# Nanobody mutations at the interface with a UPF0251 protein

## The starting interface

The starting design is a 123-residue nanobody (VHH) modelled against UPF0251 protein SAMN05660652_02251, or possibly one domain of it. Every structure and effect described here comes from prediction, and none has been measured. Residues are numbered sequentially along each chain, without an antibody numbering scheme.

Target: MVRPLKCRQISCNPASRYFKPAGIPLRELDEVVLKLDEIEAMRLTDLEGLYQIDAAQQMGISRQTIGNILKSAHAKIADALLNGKALRINSEEQTY

Starting nanobody: QVQLQESGGGLVQAGSSLRLACAATGSFDFILQMGWYRQAPGKQRGMVAIITAGGNTNYADSVKGRFTISRDNAKNTVYLQMNSLKPEDTATYYCHAKILDIPGNRLTFSDYWGQGTQVTVSS

A model of the two together, with the target as the first chain:
């Protein structure tokens, strides 16, 4: 069966990705889910080094909003790393 | 590659409404953000409205309360409902998308722009 993939995040997104400890099956790991906004905020500030106000401007959100997103993202990363959990990129449809 | 196709622009009288649509087509894993920017002659391109994957929205001060951005994830389409249009809203409106692709296990971030659609508001 071949179905055209139109990048609908809920019904046909095959790009679900995990980052996990090596050598442990996924079924044995708790998961931490990273939202796409959390990934983008980390890319702009942590990877590319922008100040939060500049990253917020690029994302079209307030400085307070990006601060909250980064706080959540960093807590999730710390949780996964320190507690040996899998990080999953959100592959499910988001309702608005 | 991703293509953005805008539609819904046109010439309208002040006080009227228009609804812009922008459909993302092609091959991609995730849409991180979509939005609308506009550029009038002699001015720089400016943000009008943005919606993130998490559902956060942001608007330029000049359009708050009049414009509403929304998204249909099933169609990979973003909409801009423009109410109470003013001559000052006259511009070319561009769709923008930030895309995350994960070929293999590497994250790739890309920006795409539409060709633009003209909105002209007469008094």

All three binding loops meet the target. In CDR1, Phe30 lies against a patch that includes the target's Leu36 and Ile89. CDR2 hydrogen-bonds to the target's Asp37 and covers its Met59 to Ile61. CDR3 reaches the target's Arg17, Ile39 and Arg43, and forms a salt bridge from Lys98 to the target's Glu40. Each mutant is built on, and compared with, the best design so far.

## The loops around Leu36, Asp37 and Met59

The first mutant changes alanine 53 to tyrosine and glycine 54 to arginine. Both original residues make backbone hydrogen bonds to the target's Asp37, and Ala53 also rests on its Leu36. The mutant ranks lower. The model cannot place it with confidence, so its contacts are unknown, although two large additions may disturb this closely held turn.

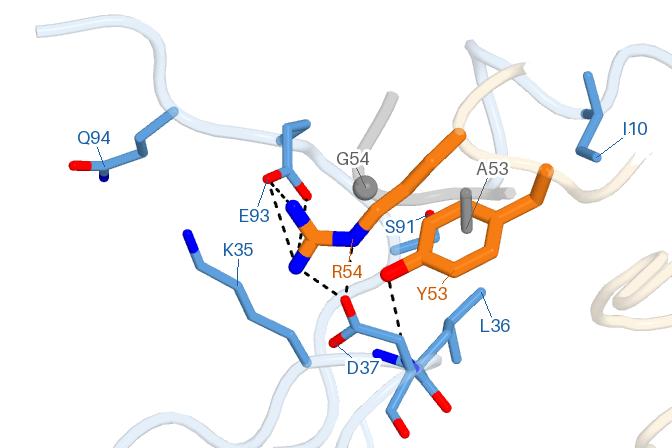
Alanine 53 to tyrosine and glycine 54 to arginine near the target's Leu36 and Asp37, with old side chains gray, new ones orange and target residues blue. Throughout, dashed lines are the polar contacts of just the one model drawn; some don't hold up in repeat predictions, and the text doesn't count them.

Threonine 52 to tryptophan is paired with glycine 55 to isoleucine. Thr52 hydrogen-bonds to the target's Asp37, while Gly55 has no consistent partner. This pair underperforms in silico and yields no reliable pose. Losing the hydroxyl or stiffening the turn could be responsible.

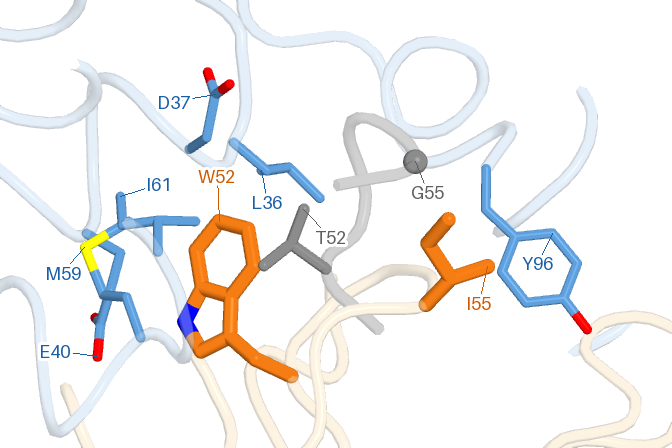
Threonine 52 to tryptophan and glycine 55 to isoleucine, with the target's Asp37, Met59 and Ile61.

Glutamine 33 to arginine replaces a residue lying against the target's Met59, and threonine 108 to isoleucine replaces one with no lasting contact. Together they are predicted to diminish binding. The placement is uncertain, but arginine would add positive charge in a region already holding the nanobody's Lys98 and the target's Arg43.

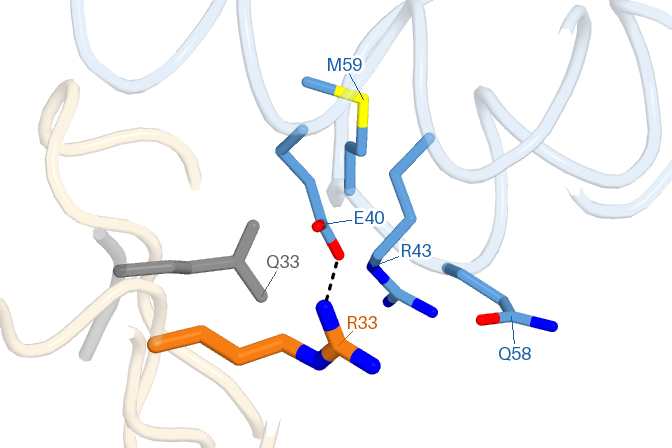
Glutamine 33 to arginine, with the target's Glu40, Arg43, Gln58 and Met59.

Phenylalanine 30 to glutamine comes with alanine 53 to methionine. Both original residues touch the target's Leu36, and Phe30 extends to its Ala15, Ile89, Asn90 and Ser91. The mutant ranks lower, with no dependable pose. A polar amide is plausibly a poor substitute for a ring on this partly hydrophobic patch, though methionine may also contribute.

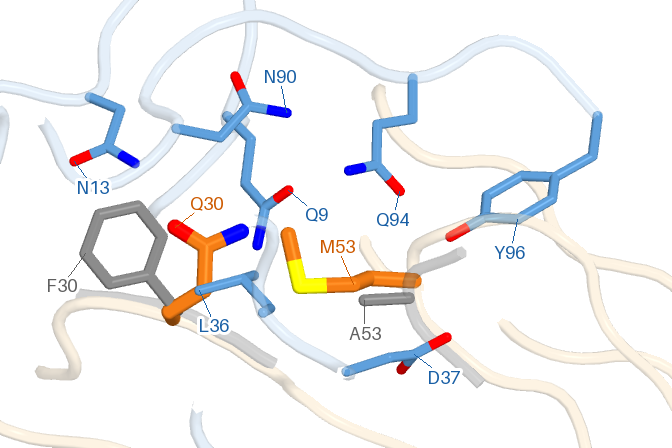
Phenylalanine 30 to glutamine and alanine 53 to methionine, overlaid on the earlier pose near the target's Leu36, Asp37 and Asn90.

Within CDR1, aspartate 29 to histidine accompanies leucine 32 to valine. Asp29 has no stable contact, whereas Leu32 sits against the target's Leu36 and Glu40. The result underperforms in silico. Its binding mode is unresolved, but the shorter valine may fail to reach Leu36.

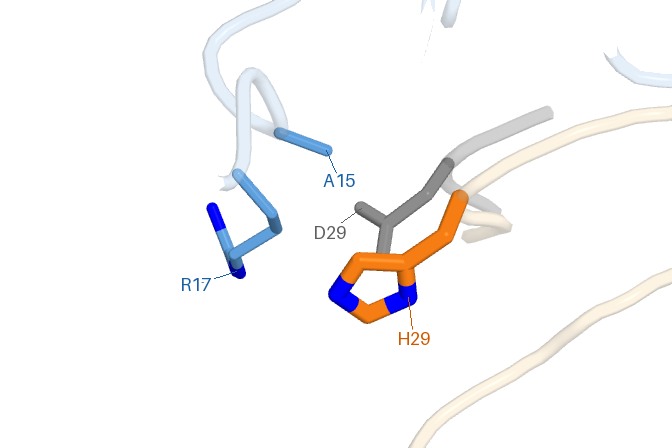
Aspartate 29 to histidine, overlaid on the earlier pose beside the target's Ala15 and Arg17.

## CDR3 and the rim of the site

Phenylalanine 28 to tryptophan is combined with phenylalanine 109 to arginine. Phe28 does not regularly touch the target, while Phe109 lies on its Ile39 and Arg43. Predicted binding diminishes, and no convincing pose emerges. An arginine facing Arg43 could bring repulsion where the ring offered a flat packing surface.

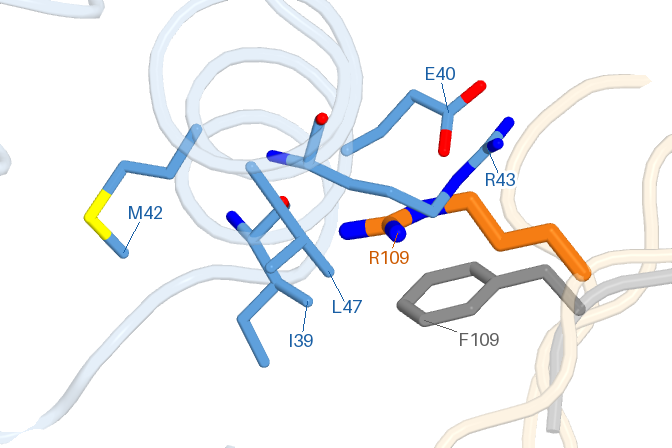
Phenylalanine 109 to arginine, overlaid on the earlier pose near the target's Ile39, Glu40 and Arg43.

In CDR2, glycine 55 to alanine joins asparagine 58 to tryptophan. Gly55 lacks a steady partner, but Asn58 hydrogen-bonds to the backbone of the target's Gly60 and touches its Ile61. This mutant ranks lower and cannot be positioned reliably. A bulky indole may be unable to reproduce the amide's bond to that loop.

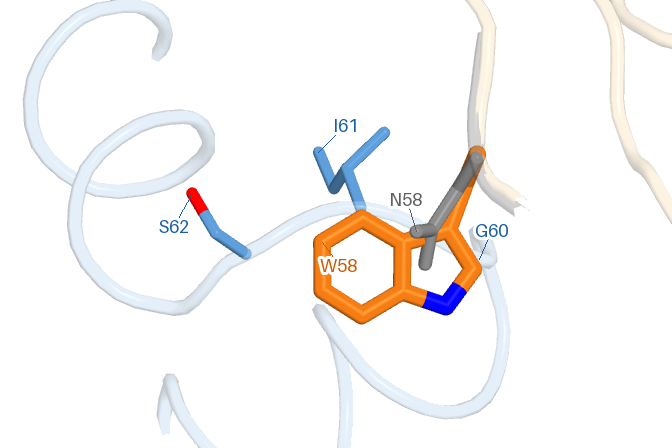
Asparagine 58 to tryptophan, overlaid on the earlier pose by the target's Gly60, Ile61 and Ser62.

Aspartate 29 to glutamine and phenylalanine 30 to tyrosine alter an unengaged residue and the ring spanning the target's Leu36 and Ile89. The combination underperforms in silico. With no trustworthy pose, it is unclear whether the lost charge or the added hydroxyl matters more.

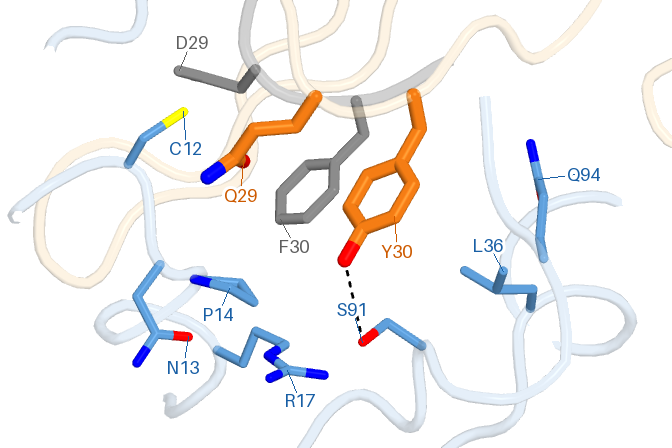
Aspartate 29 to glutamine and phenylalanine 30 to tyrosine, with the target's Arg17, Leu36 and Ser91.

Asparagine 58 to tyrosine is tested with lysine 98 to tyrosine. Asn58 bonds to the target's Gly60 backbone, and Lys98 to its Glu40 side chain and Gln58 backbone. The mutations are predicted to diminish binding. The pose is uncertain, and giving up polar anchors on two loops at once is a possible cause.

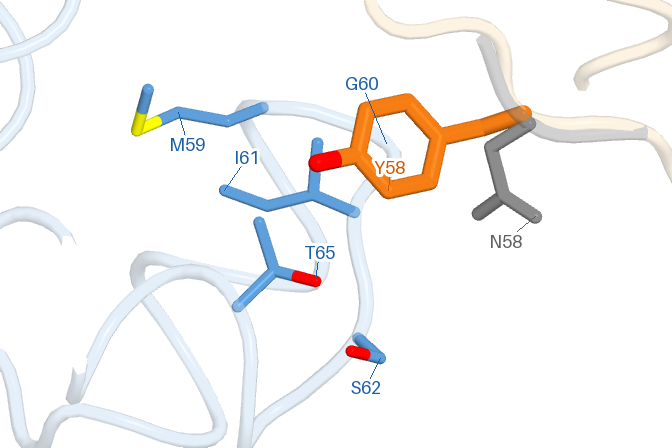
Asparagine 58 to tyrosine, overlaid on the earlier pose along the target's Met59, Gly60 and Ile61.

Asparagine 105 to glycine and leucine 107 to phenylalanine both fall in CDR3. Each original residue grazes the target's Phe19, and Leu107 also brushes its Ile39. The mutant outperforms the starting design in silico and becomes the best design so far. Phe107 now packs against the target's Phe19, Ile39 and Ile89, while Gly105 remains peripheral. The nanobody shifts, bringing its Phe30 onto the target's Arg17 and off Asn90, and moving its Leu32 and Gln33 off the target's Glu40 and Met59. The broader ring probably fills the hydrophobic patch better, although glycine may help by letting the loop adjust.

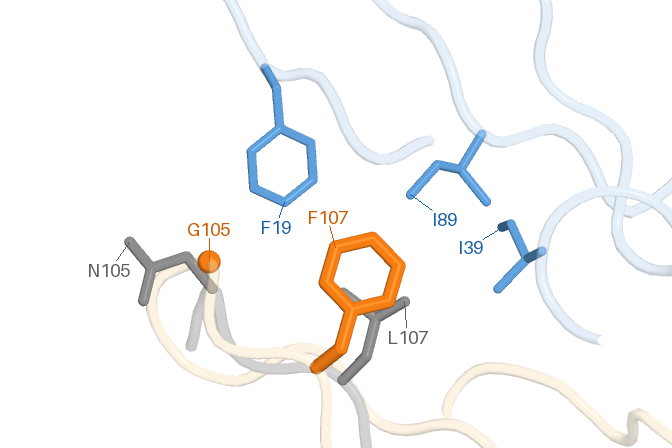
Leucine 107 to phenylalanine and asparagine 105 to glycine, with the target's Phe19, Ile39 and Ile89.

Isoleucine 31 to tryptophan is paired with isoleucine 102 to phenylalanine. Ile31 only skims the target's Leu36, while Ile102 rests on its Arg17 and Phe19. This mutant ranks lower and has no credible pose. Either ring may fit its surroundings less well than isoleucine does.

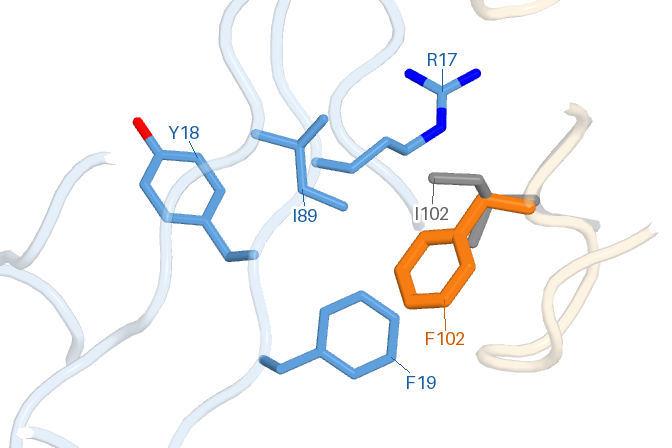
Isoleucine 102 to phenylalanine, overlaid on the earlier pose near the target's Arg17, Phe19 and Ile89.

Threonine 52 to valine and isoleucine 102 to valine are subtler. Thr52 now lies against the target's Met59, and Ile102 against its Arg17 and Phe19. The pair underperforms in silico, without a reliable placement. Position 102 may need isoleucine's particular shape, though the loss of the Thr52 hydroxyl could also explain it.

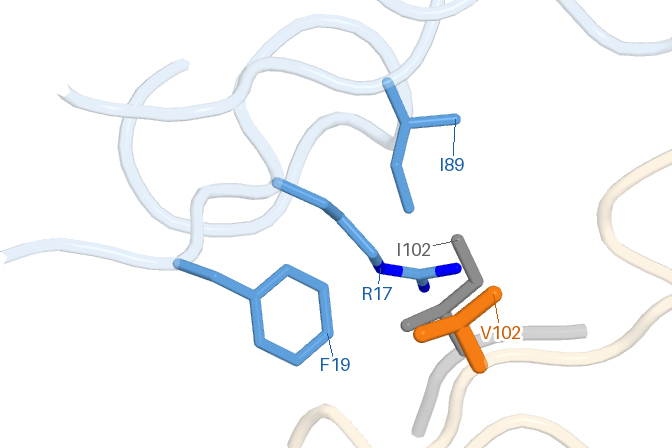
Isoleucine 102 to valine, with the target's Arg17, Phe19 and Ile89.

Asparagine 56 to tyrosine and glycine 105 to leucine enlarge residues that touch the target's Ile61 and graze its Phe19, respectively. The mutant ranks about level with the best design so far and is not kept. In a shifted pose, Tyr56 reaches the target's Ile61, Thr65 and Ile69, and Leu105 covers its Ser16, Arg17 and Phe19. The contacts do not explain why this wider footprint brings no gain.

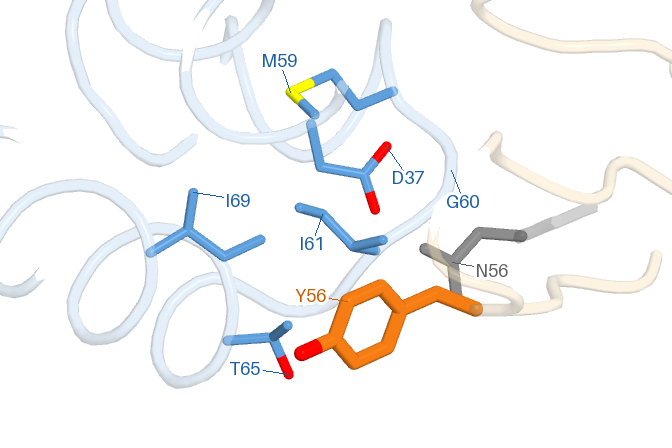
Asparagine 56 to tyrosine, with the target's Ile61, Thr65 and Ile69.

## The loops facing the target's helices

Alanine 53 to phenylalanine comes with glycine 104 to leucine. Ala53 sits on the target's Leu36, and Gly104 has no persistent contact at this stage. The mutant ranks far lower, and its pose is unresolved. As with tyrosine and methionine, position 53 may lack room, but leucine could also distort CDR3.

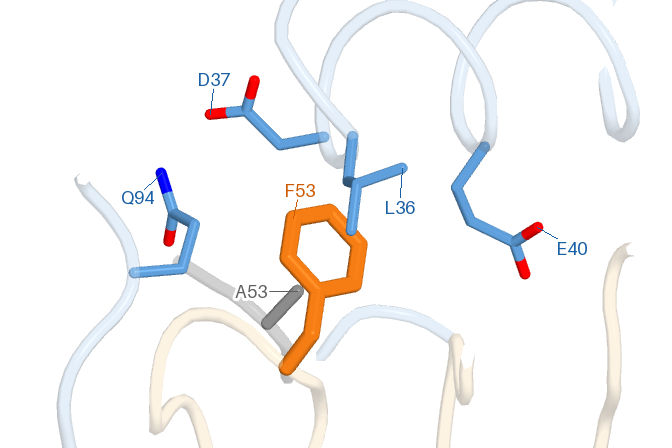
Alanine 53 to phenylalanine, with the target's Leu36, Asp37 and Glu40.

Threonine 52 to glutamate and phenylalanine 109 to tryptophan replace residues lying on the target's Met59 and on its Ile39 and Arg43, respectively. They are predicted to diminish binding sharply. No dependable pose is found, but glutamate would put negative charge near the target's acidic Asp37 and Glu40. The tryptophan's own effect cannot be separated here.

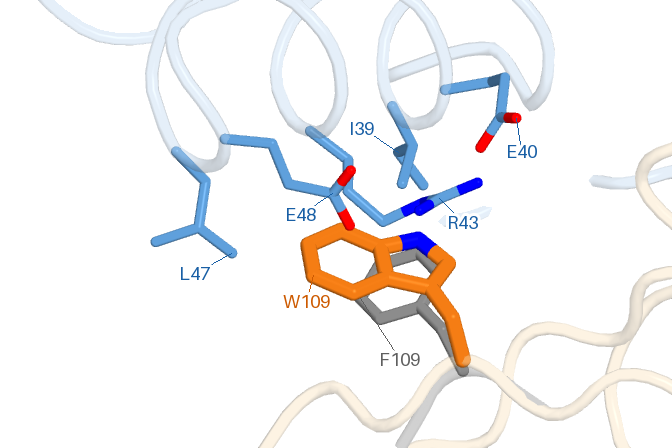
Phenylalanine 109 to tryptophan, overlaid on the earlier pose near the target's Ile39, Glu40 and Arg43.

Isoleucine 50 to phenylalanine is combined with glycine 54 to tryptophan. Ile50 lightly brushes the target from Gln57 to Gly60, and the Gly54 backbone bonds to its Asp37. The mutant ranks higher, and both mutations are carried forward. Phe50 packs on the target's Met59 and Gly60. Trp54 lies across its Leu36, Asp37, Glu40 and Met59, and hydrogen-bonds to the Met59 backbone.

The pose shifts, adding a contact from the nanobody's Phe28 to the target's Ser11 and backbone bonds from its Ala74 and Ile102 to the target's Gln9 and Arg17. Its Phe30, Ala53 and Asn58 leave the target's Arg17, Leu36 and Gly60, respectively. The two rings probably help by covering Met59 together. Position 54 evidently can hold bulk, so the earlier arginine mutant may have suffered from its charge or its accompanying Tyr53.

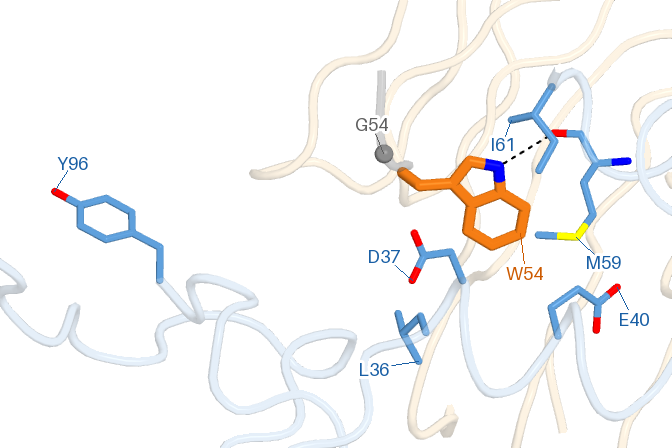
Glycine 54 to tryptophan, with the target's Leu36, Asp37, Glu40 and Met59.

Phenylalanine 28 to isoleucine and leucine 32 to threonine shrink residues touching the target's Ser11 and Leu36, respectively. The mutant underperforms by a wide margin in silico and cannot be placed confidently. Like valine before it, threonine may be too short to cover Leu36, although Phe28 could also be supporting the shape of CDR1.

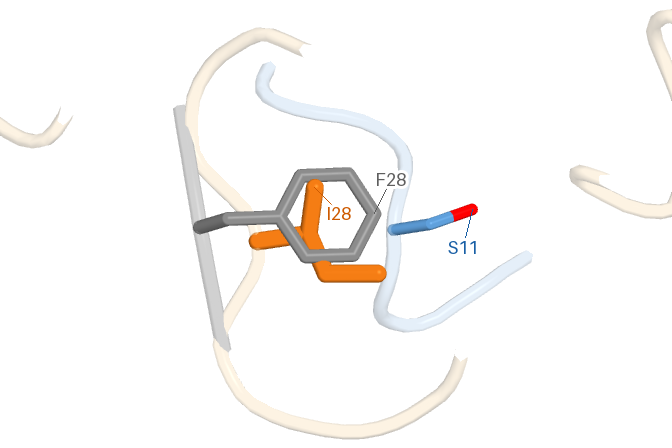
Phenylalanine 28 to isoleucine, overlaid on the earlier pose beside the target's Ser11.

Glutamine 33 to threonine accompanies the reversion of phenylalanine 50 to isoleucine. Gln33 just reaches the target's Gln58, while Phe50 covers its Met59 and Gly60. The mutant ranks lower. Neither new residue holds a contact, and the shifted nanobody loses its Ser11 contact and its backbone bonds to Gln9 and Arg17 on the target. Its Leu100 and Ile102 gain the target's Ile39 and Ser16. This suggests that the Phe50 ring is useful, though position 33 changes too.

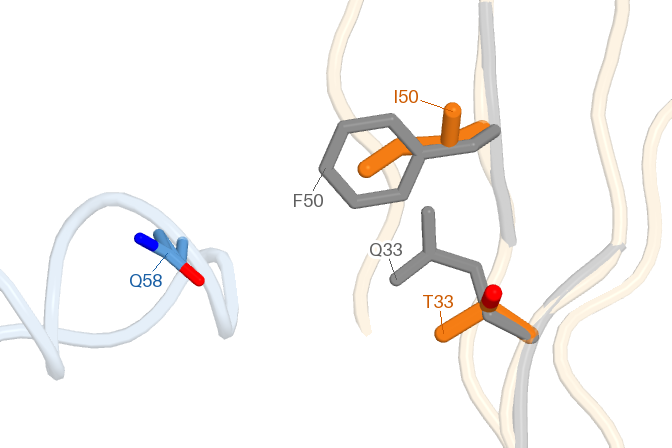
Phenylalanine 50 to isoleucine and glutamine 33 to threonine near the target's Gln58, with the earlier nanobody overlaid on the new pose.

Glutamine 33 to isoleucine is paired with phenylalanine 109 to tryptophan. Gln33 grazes the target's Gln58, and Phe109 rests on its Arg43. The pair is predicted to boost binding and is retained. Ile33 stays marginal, while Trp109 keeps the packing on Arg43 and adds a hydrogen bond to the target's Glu40. As the pose shifts, the nanobody loses its Lys98 salt bridge to Glu40 and its Ala74 bond to the target's Gln9. An indole can both stack against arginine and donate a hydrogen bond, which may explain the gain. It also points to Glu52 as the likelier problem in the earlier Trp109 mutant, though the backgrounds differ.

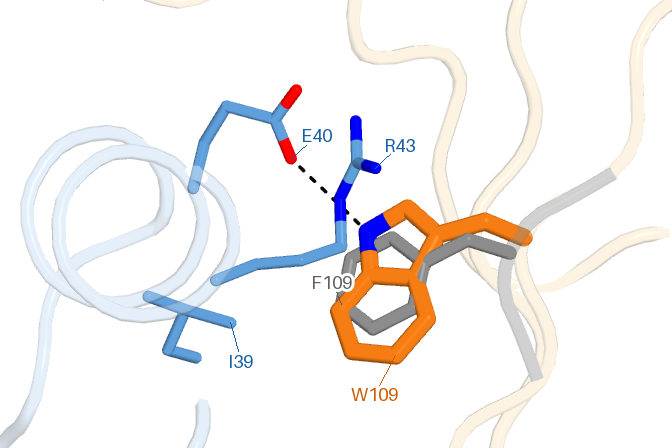
Phenylalanine 109 to tryptophan, with the target's Ile39, Glu40 and Arg43.

## What the target wants from a binder

The best design overall carries Ile33, Phe50, Trp54, Gly105, Phe107 and Trp109. It ranks far higher than the start, and its predicted interface is moderately confident.

Final nanobody: QVQLQESGGGLVQAGSSLRLACAATGSFDFILIMGWYRQAPGKQRGMVAFITAWGNTNYADSVKGRFTISRDNAKNTVYLQMNSLKPEDTATYYCHAKILDIPGGRFTWSDYWGQGTQVTVSS

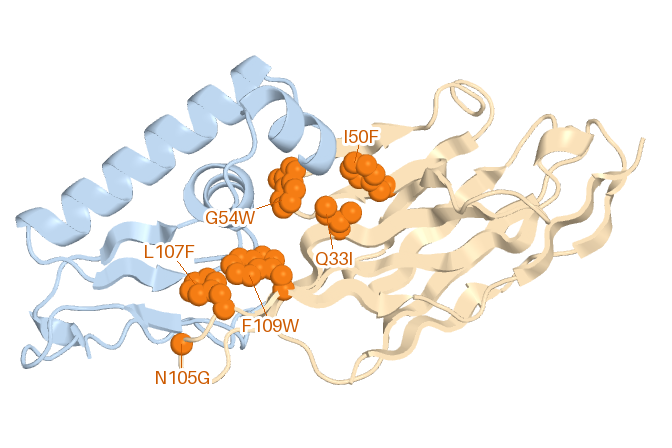
The final complex, with the target pale blue, the nanobody pale orange and side chains that differ from the start as orange spheres.

The predictions favor aromatic side chains where the starting nanobody touches only loosely or can add a hydrogen bond. Phe107 covers the target's Phe19, Ile39 and Ile89. Phe50 and Trp54 cover its Met59, with Trp54 also bonding to the backbone there. Trp109 lies on the target's Arg43 and bonds to its Glu40.

Around these, the predictions favor keeping hydrophobic Phe30 and Leu32 on the target's Leu36, Ile102 on its Ile89, and Asp29, which ends up in a salt bridge with its Arg17. They disfavor bulk at nanobody position 53, shorter side chains at 32, aromatics at 58, replacing Thr52, and positive charge facing the target's Arg43. Extra contact at positions 56 and 105 brings no predicted advantage. Because every mutant combines two mutations, each single-position preference remains an inference.